# Fitting a helical minibinder to an Asgard cofactor biosynthesis domain

The surface we are looking at is a patchwork of loops, short stretches of strand and the ends of helices. It belongs to a dinitrogenase iron-molybdenum cofactor biosynthesis domain-containing protein from the Asgard group, and its partner is a 66-residue minibinder with two helices. Every structure here is a computed model, and every binding outcome is predicted from those models rather than measured.

The target sequence: MNAQKIAVTADIENGLNSPISGHFGHCRAFIVTTIEDGEIAKVETIPNLSHSSCAEPVNQLVELGVDVLITMGMGMKPFMTAQQLGLTIVRSGNATVGDAVRAYLKGLGEIMDRDGLCGGAGGGCH

The starting binder: SAADRRELRLLLIQLAGVLRDYQRNEQNLQQGQDPREYIRNQAENAEDAARIIRKIAEALRRLAAQ

Predicted starting complex, target first:
Amino acid sequence: MNAQKIAVTADIENGLNSPISGHFGHCRAFIVTTIEDGEIAKVETIPNLSHSSCAEPVNQLVELGVDVLITMGMGMKPFMTAQQLGLTIVRSGNATVGDAVRAYLKGLGEIMDRDGLCGGAGGGCH
Amino acid sequence: SAADRRELRLLLIQLAGVLRDYQRNEQNLQQGQDPREYIRNQAENAEDAARIIRKIAEALRRLAAQ
Repeated sequence: MNAQKIAVTADIENGLNSPISGHFGHCRAFIVTTIEDGEIAKVETIPNLSHSSCAEPVNQLVELGVDVLITMGMGMKPFMTAQQLGLTIVRSGNATVGDAVRAYLKGLGEIMDRDGLCGGAGGGCH
Repeated sequence: SAADRRELRLLLIQLAGVLRDYQRNEQNLQQGQDPREYIRNQAENAEDAARIIRKIAEALRRLAAQ
């Protein structure tokens, strides 16, 4: 399978030029890119249904066939759901969706794990 | 674990993409790209490939330890 779908959180809907949102659960939309042979082949804007329903955003993304979500951060509860459902979470500090996707494709970006979320006493991350 | 195997699959896809970029930059030189830009781009592709291969080795070591 050569196709891969990568979603990125956004509050301003401007395709690949959209700034990345830091509000995973409350962002306005997800910019979903389809990757074929290492290139962005398609760009879609998908509304975040958590604003208009009780749908959990991780479930929404998995149902759309998204393999990777790029975001600036994520809470423990949605992260555990992502782990259960096979959605890989990548942390990115890039300015735009396009920059974040291109960095990910080059092996930049941090695949999040439980230790990378701020857990444990005092809220520190190890 | 399943997460480590998923990471390995994703890393292999990333590597294939970087190798495609390496090949494309070779074609660009043959089509008249500035040789300085060619060298810079191939150095970046080599660095990207090295980073991804290191992550692959780390993921494989984690799988072997399980």

Each mutant makes one replacement in the working design, meaning the best binder so far, and is judged against it. The starting binder cannot be placed reliably on the target, so we begin without contacts to guide us.

## Binder helix 2 and the start of helix 1

Would p.Arg51Thr, in helix 2, count as an affinity-maturing change? No, it is predicted to erode affinity. A long, positive side chain gives way to a short, branched one that is generally less comfortable in a helix. Neither version has a dependable placement, so we cannot blame a lost contact.

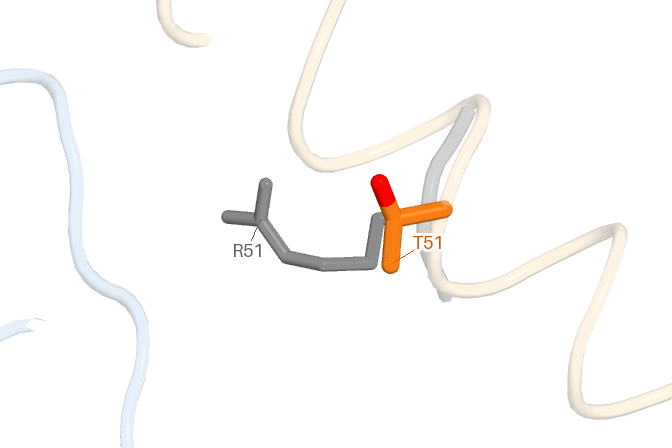
Close-up of p.Arg51Thr with the old binder laid onto the new pose, the old side chain gray and the new orange; target residues, blue in other close-ups, are too distant to draw. In every panel, a dashed line is a polar contact in that particular model; the text follows the consensus of the predictions, so the two can differ.

Is p.Asp48Arg, a charge reversal one turn earlier, worth pursuing for binding? No, it is expected to bind worse. The binder's position is uncertain with either charge, which leaves the reason open.

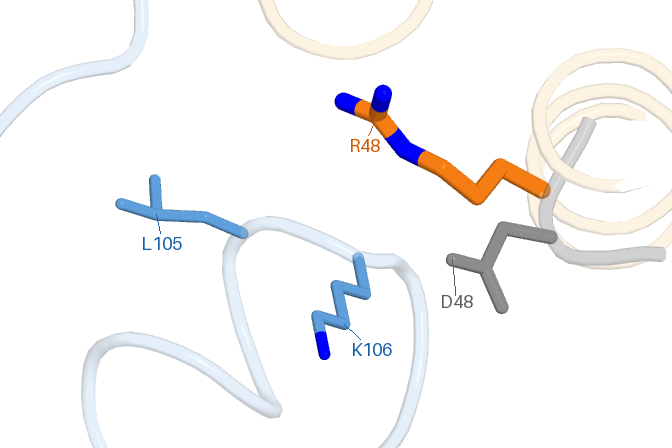
The p.Asp48Arg replacement with target Leu105 and Lys106.

Is p.Arg6His, near the start of helix 1, something we would regret ordering? Probably, since predicted binding gets worse. Histidine is shorter than arginine and mostly uncharged, but we have no trustworthy complex to show whether either difference matters.

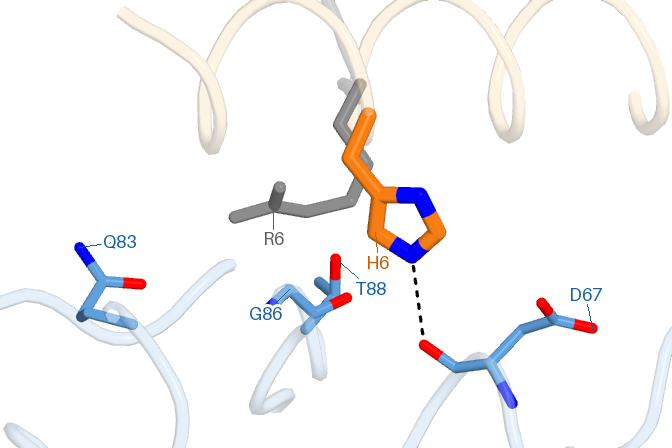
The p.Arg6His replacement with target Asp67, Gln83, Gly86 and Thr88.

Can you tell me whether p.Arg51Lys, back in helix 2, makes the binder less sticky toward the target? Yes, it is less sticky in the prediction, and still has no settled placement. Lysine keeps the positive charge, so arginine may offer something more, perhaps its reach or its hydrogen-bonding geometry.

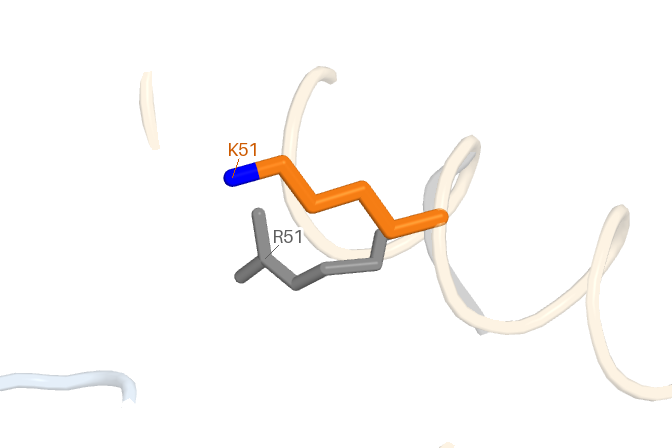
The p.Arg51Lys replacement, with the old binder laid onto the new pose and no target residue near enough to draw.

Would p.Asp48Gln, which makes this helix 2 position neutral, mature affinity? No, computed affinity falls. Both reversing and removing the charge fare worse, suggesting that the acid is useful, although the models remain too uncertain to identify a partner for it.

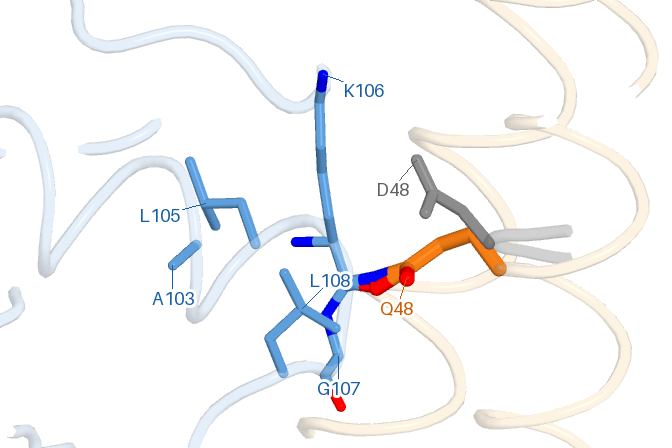
The p.Asp48Gln replacement with target Ala103 and Leu105 through Leu108.

## Along both binder helices

Is p.Gln14Asp, in helix 1, worth following up? No, modelled binding is weaker. Aspartate shortens the side chain, adds a negative charge and tends to suit helices less well. With neither binder convincingly docked, we cannot separate those effects.

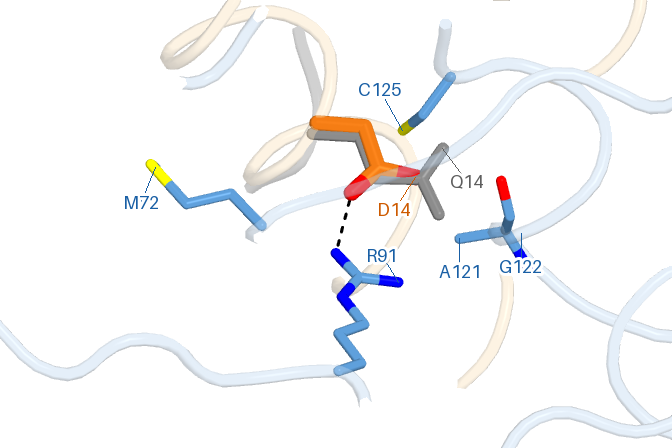
The p.Gln14Asp replacement, with the old binder laid onto the new pose, near target Met72, Arg91, Ala121, Gly122 and Cys125.

Would we regret ordering p.Ile39Arg, early in helix 2? Probably, as binding is predicted to decline. A hydrophobic side chain becomes a charged one, but there is no reliable interface to explain the result. The starting binder remains our working design.

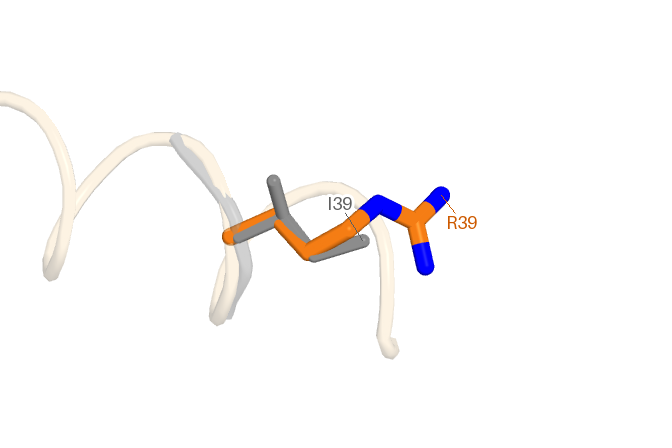
The p.Ile39Arg replacement, with the old binder laid onto the new pose and no target residue in drawing range.

With p.Arg20Ala, in helix 1, does the binder become less sticky? No, it is predicted to become far stickier. We now have a credible complex, in which binder Ala20 rests against Asp37 in a target loop. You might expect arginine to suit an acidic neighbour, but the likelier need here is room: a methyl group can let the helix approach where a long side chain would get in the way. Ala20 joins the working design.

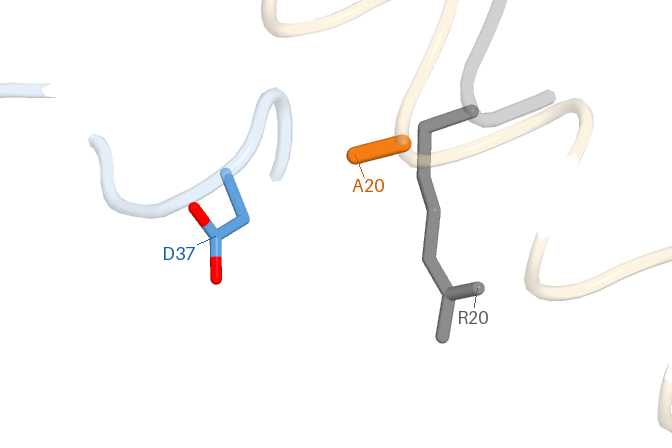
The p.Arg20Ala replacement beside target Asp37.

Would p.Ile52Tyr, in helix 2, be considered affinity-maturing? No, predicted affinity drops sharply. Binder Ile52 nestles against target Lys106 and Gly107, where a helix runs into a loop. With tyrosine, the binder loses its defined placement, plausibly because the larger ring cannot fit so close to the target backbone.

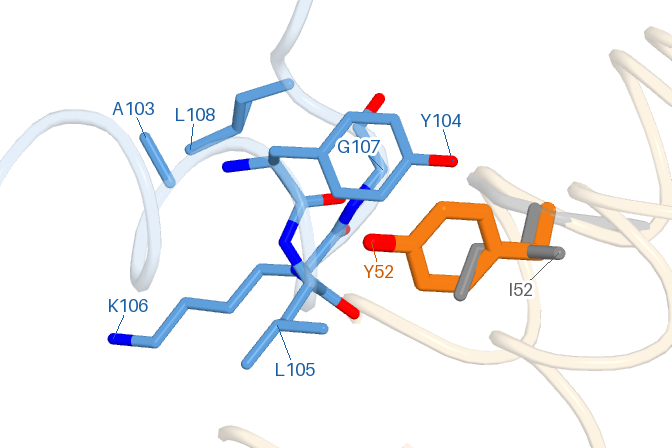
The p.Ile52Tyr mutant laid onto the earlier design's pose, with target Ala103 through Leu108.

Is p.Asp21Lys, next to the new alanine, worth pursuing? Yes, it is expected to bind far better. Binder Asp21 holds a negative charge close to another, target Glu39. Lys21 removes that conflict and lies against target Gly38, while over on helix 2, binder Asp48 gains a salt bridge to target Lys106. Relieving the repulsion probably helps the whole binder settle. We carry Lys21 forward with Ala20.

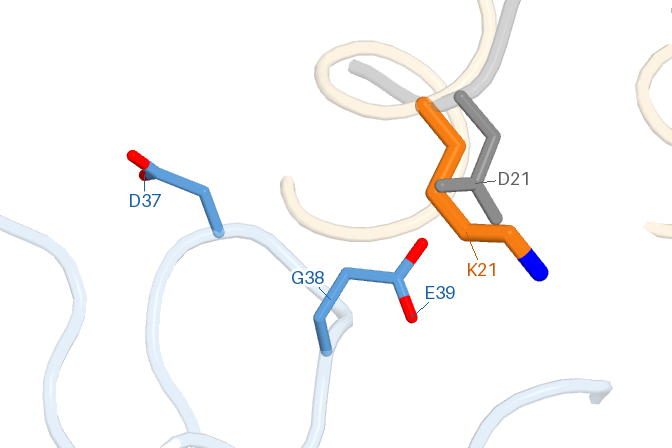
The p.Asp21Lys replacement with target Asp37, Gly38 and Glu39.

Is p.Arg51Met, in helix 2, an order we would regret? Very probably, because modelled binding gets far worse. Binder Arg51 hydrogen-bonds to the backbone of target Lys106 and leans on target Leu108. Methionine cannot donate that bond and only brushes the two residues.

Other contacts shift too. The Asp48 salt bridge goes, binder Ile52 leaves target Gly107, and binder Arg6 leaves target Gly86, although binder Lys55 gains a contact with Gly107. Threonine and lysine also fare worse here in the starting binder, so arginine's combination of length and hydrogen bonding seems hard to replace.

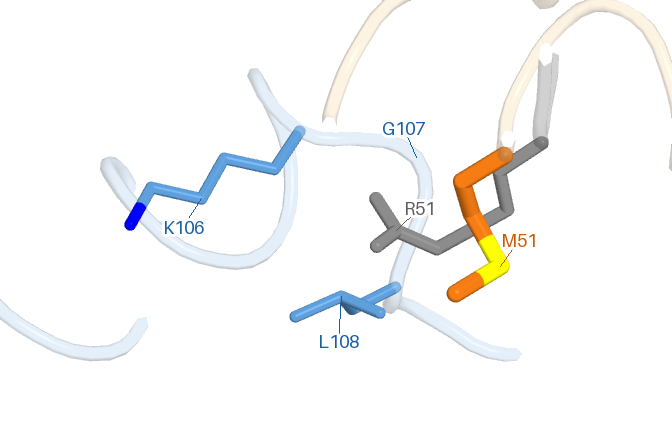
The p.Arg51Met replacement with target Lys106, Gly107 and Leu108.

## The target's amino terminus and Lys106

Can you say whether p.Ile13Asp, in helix 1, leaves the binder less sticky? No, the prediction makes it stickier. Binder Ile13 merely grazes target Gln4, whereas Asp13 forms a hydrogen bond with target Asn2. This corner of the target offers polar amides, which appear to suit a hydrogen-bond acceptor better than a hydrocarbon. The working design now carries Asp13 as well.

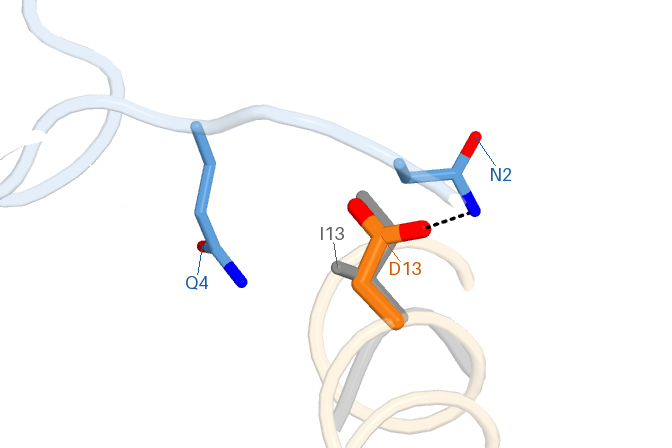
The p.Ile13Asp replacement with target Asn2 and Gln4.

Would p.Asp48Trp, in helix 2, mature affinity? No, it severely erodes computed affinity. Binder Asp48 sits against target Lys106 and pairs with its charge, while the tryptophan mutant cannot be positioned with confidence. Bulk may contribute, but arginine, glutamine and tryptophan all lack the negative charge, which is the simplest reading of their shared decline.

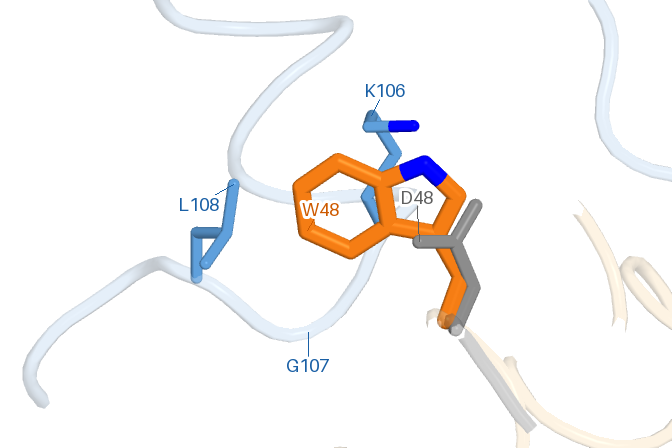
The p.Asp48Trp mutant laid onto the earlier design's pose, with target Lys106, Gly107 and Leu108.

## The helix 1 side of the interface

Is p.Arg24Leu worth pursuing for binding? No, it is predicted to bind worse. Binder Arg24 hydrogen-bonds to the backbone of target Asp37 and forms a salt bridge with target Glu39. Leucine can do neither and finds no lasting contact, and the hydrogen bond from binder Arg6 to target Gln83 also disappears. This acidic stretch seems to reward a long, positive side chain at position 24.

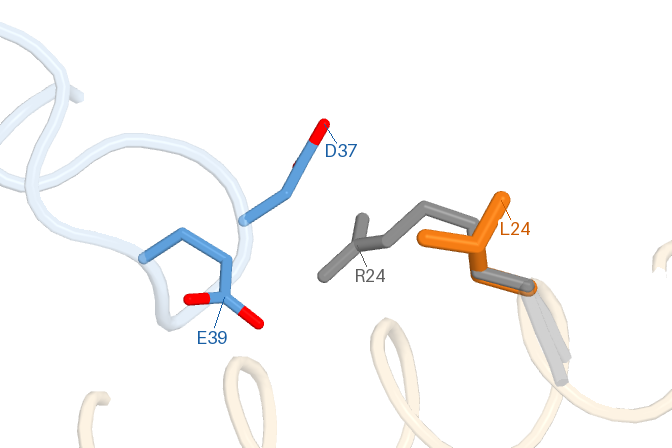
The p.Arg24Leu replacement with target Asp37 and Glu39.

Would we be sorry to have ordered p.Arg6Val? Probably, since binding is expected to weaken. Binder Arg6 reaches target Gln83 for a hydrogen bond and lies along target Gly86, whereas valine only skims target Thr88. Too little reach could explain this, and would fit the earlier histidine result as well.

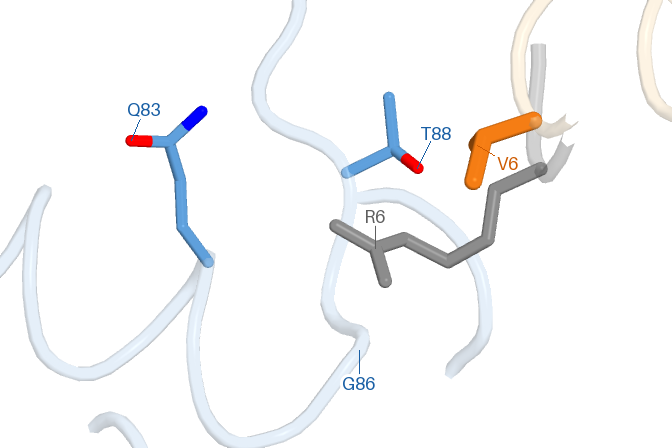
The p.Arg6Val replacement with target Gln83, Gly86 and Thr88.

With p.Lys21Thr, does the binder become less sticky toward the target? Yes, it is less sticky in the model. In the current working design, binder Lys21 makes only glancing contact with target Asp37, Gly38 and Glu39. Threonine keeps no consistent contact, and binder Asp48 loses its salt bridge to target Lys106. Since threonine also avoids aspartate's repulsion, lysine probably adds something of its own, such as attraction to the nearby acids.

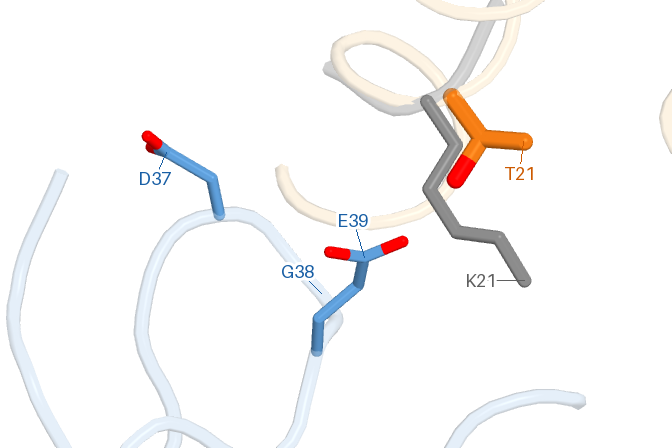
The p.Lys21Thr replacement with target Asp37, Gly38 and Glu39.

Would p.Lys21Tyr qualify as an affinity-maturing change? No, predicted affinity falls steeply. In place of lysine's light touch on the acidic stretch, we get a binder with no reliable placement. Tyrosine gives up the charge just as threonine does, and its rigid ring may also crowd the loop, though there are no contacts to confirm that.

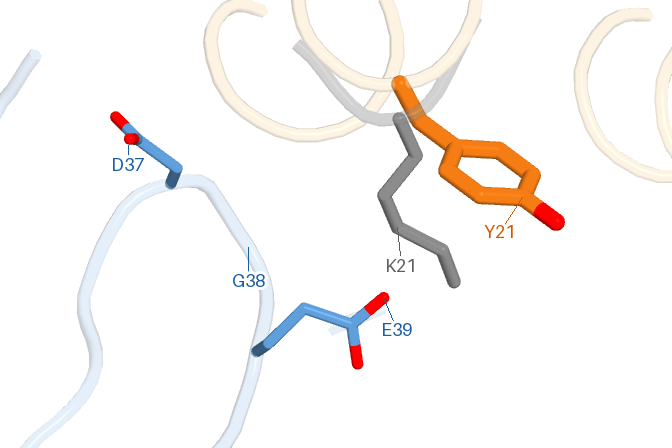
The p.Lys21Tyr mutant laid onto the earlier design's pose, with target Asp37, Gly38 and Glu39.

## The whole interface

The best design in the series is p.Ile13Asp/p.Arg20Ala/p.Asp21Lys. It is predicted to bind far better than the starting binder, and its interface is modelled with confidence.

Its sequence: SAADRRELRLLLDQLAGVLAKYQRNEQNLQQGQDPREYIRNQAENAEDAARIIRKIAEALRRLAAQ

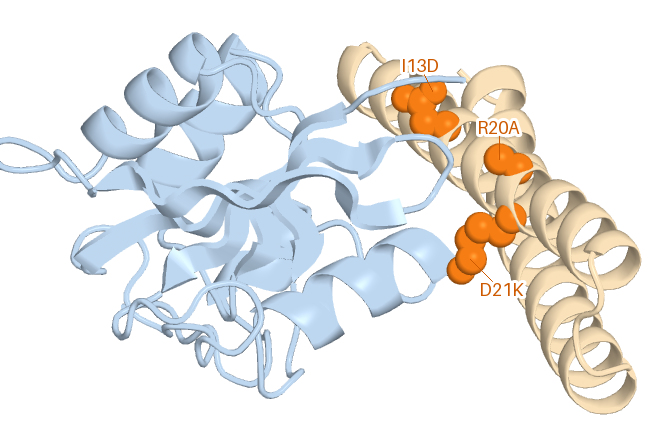
The whole final complex, with the target pale blue, the binder pale orange and the side chains of p.Ile13Asp/p.Arg20Ala/p.Asp21Lys as orange spheres.

So what does this target want from a binder? Opposite its acidic stretch from Asp37 to Glu39, the predictions favor a small residue at binder position 20 and long, positive ones at 21 and 24. Earlier in helix 1, they favor Asp13 as a hydrogen-bond partner for target Asn2, and Arg6 for reaching target Gln83.

On helix 2, the preferences centre on target Lys106. Binder Asp48 pairs with its charge, Arg51 bonds to its backbone, and Ile52 fits against it and the adjoining glycine.

Further contacts complete the model. Binder Glu7 meets target Ile111, binder Leu10 covers target Val68 and Thr88, and binder Gln14 lies against and hydrogen-bonds to target Tyr104. Binder Glu44 forms a salt bridge with target Lys106, and binder Lys55 bonds to the backbone of target Gly107 and Gly109. Of these binder positions only 14 is varied, so we know less about what they need.

The predictions argue against arginine at binder position 20, an acid at 14 or 21, large aromatic rings at 21, 48 or 52, loss of the negative charge at 48, and shorter substitutes for the arginines at 6, 24 and 51. They favor compact side chains where the helices approach the target backbone, with complementary charges and hydrogen-bonding groups reaching out around them.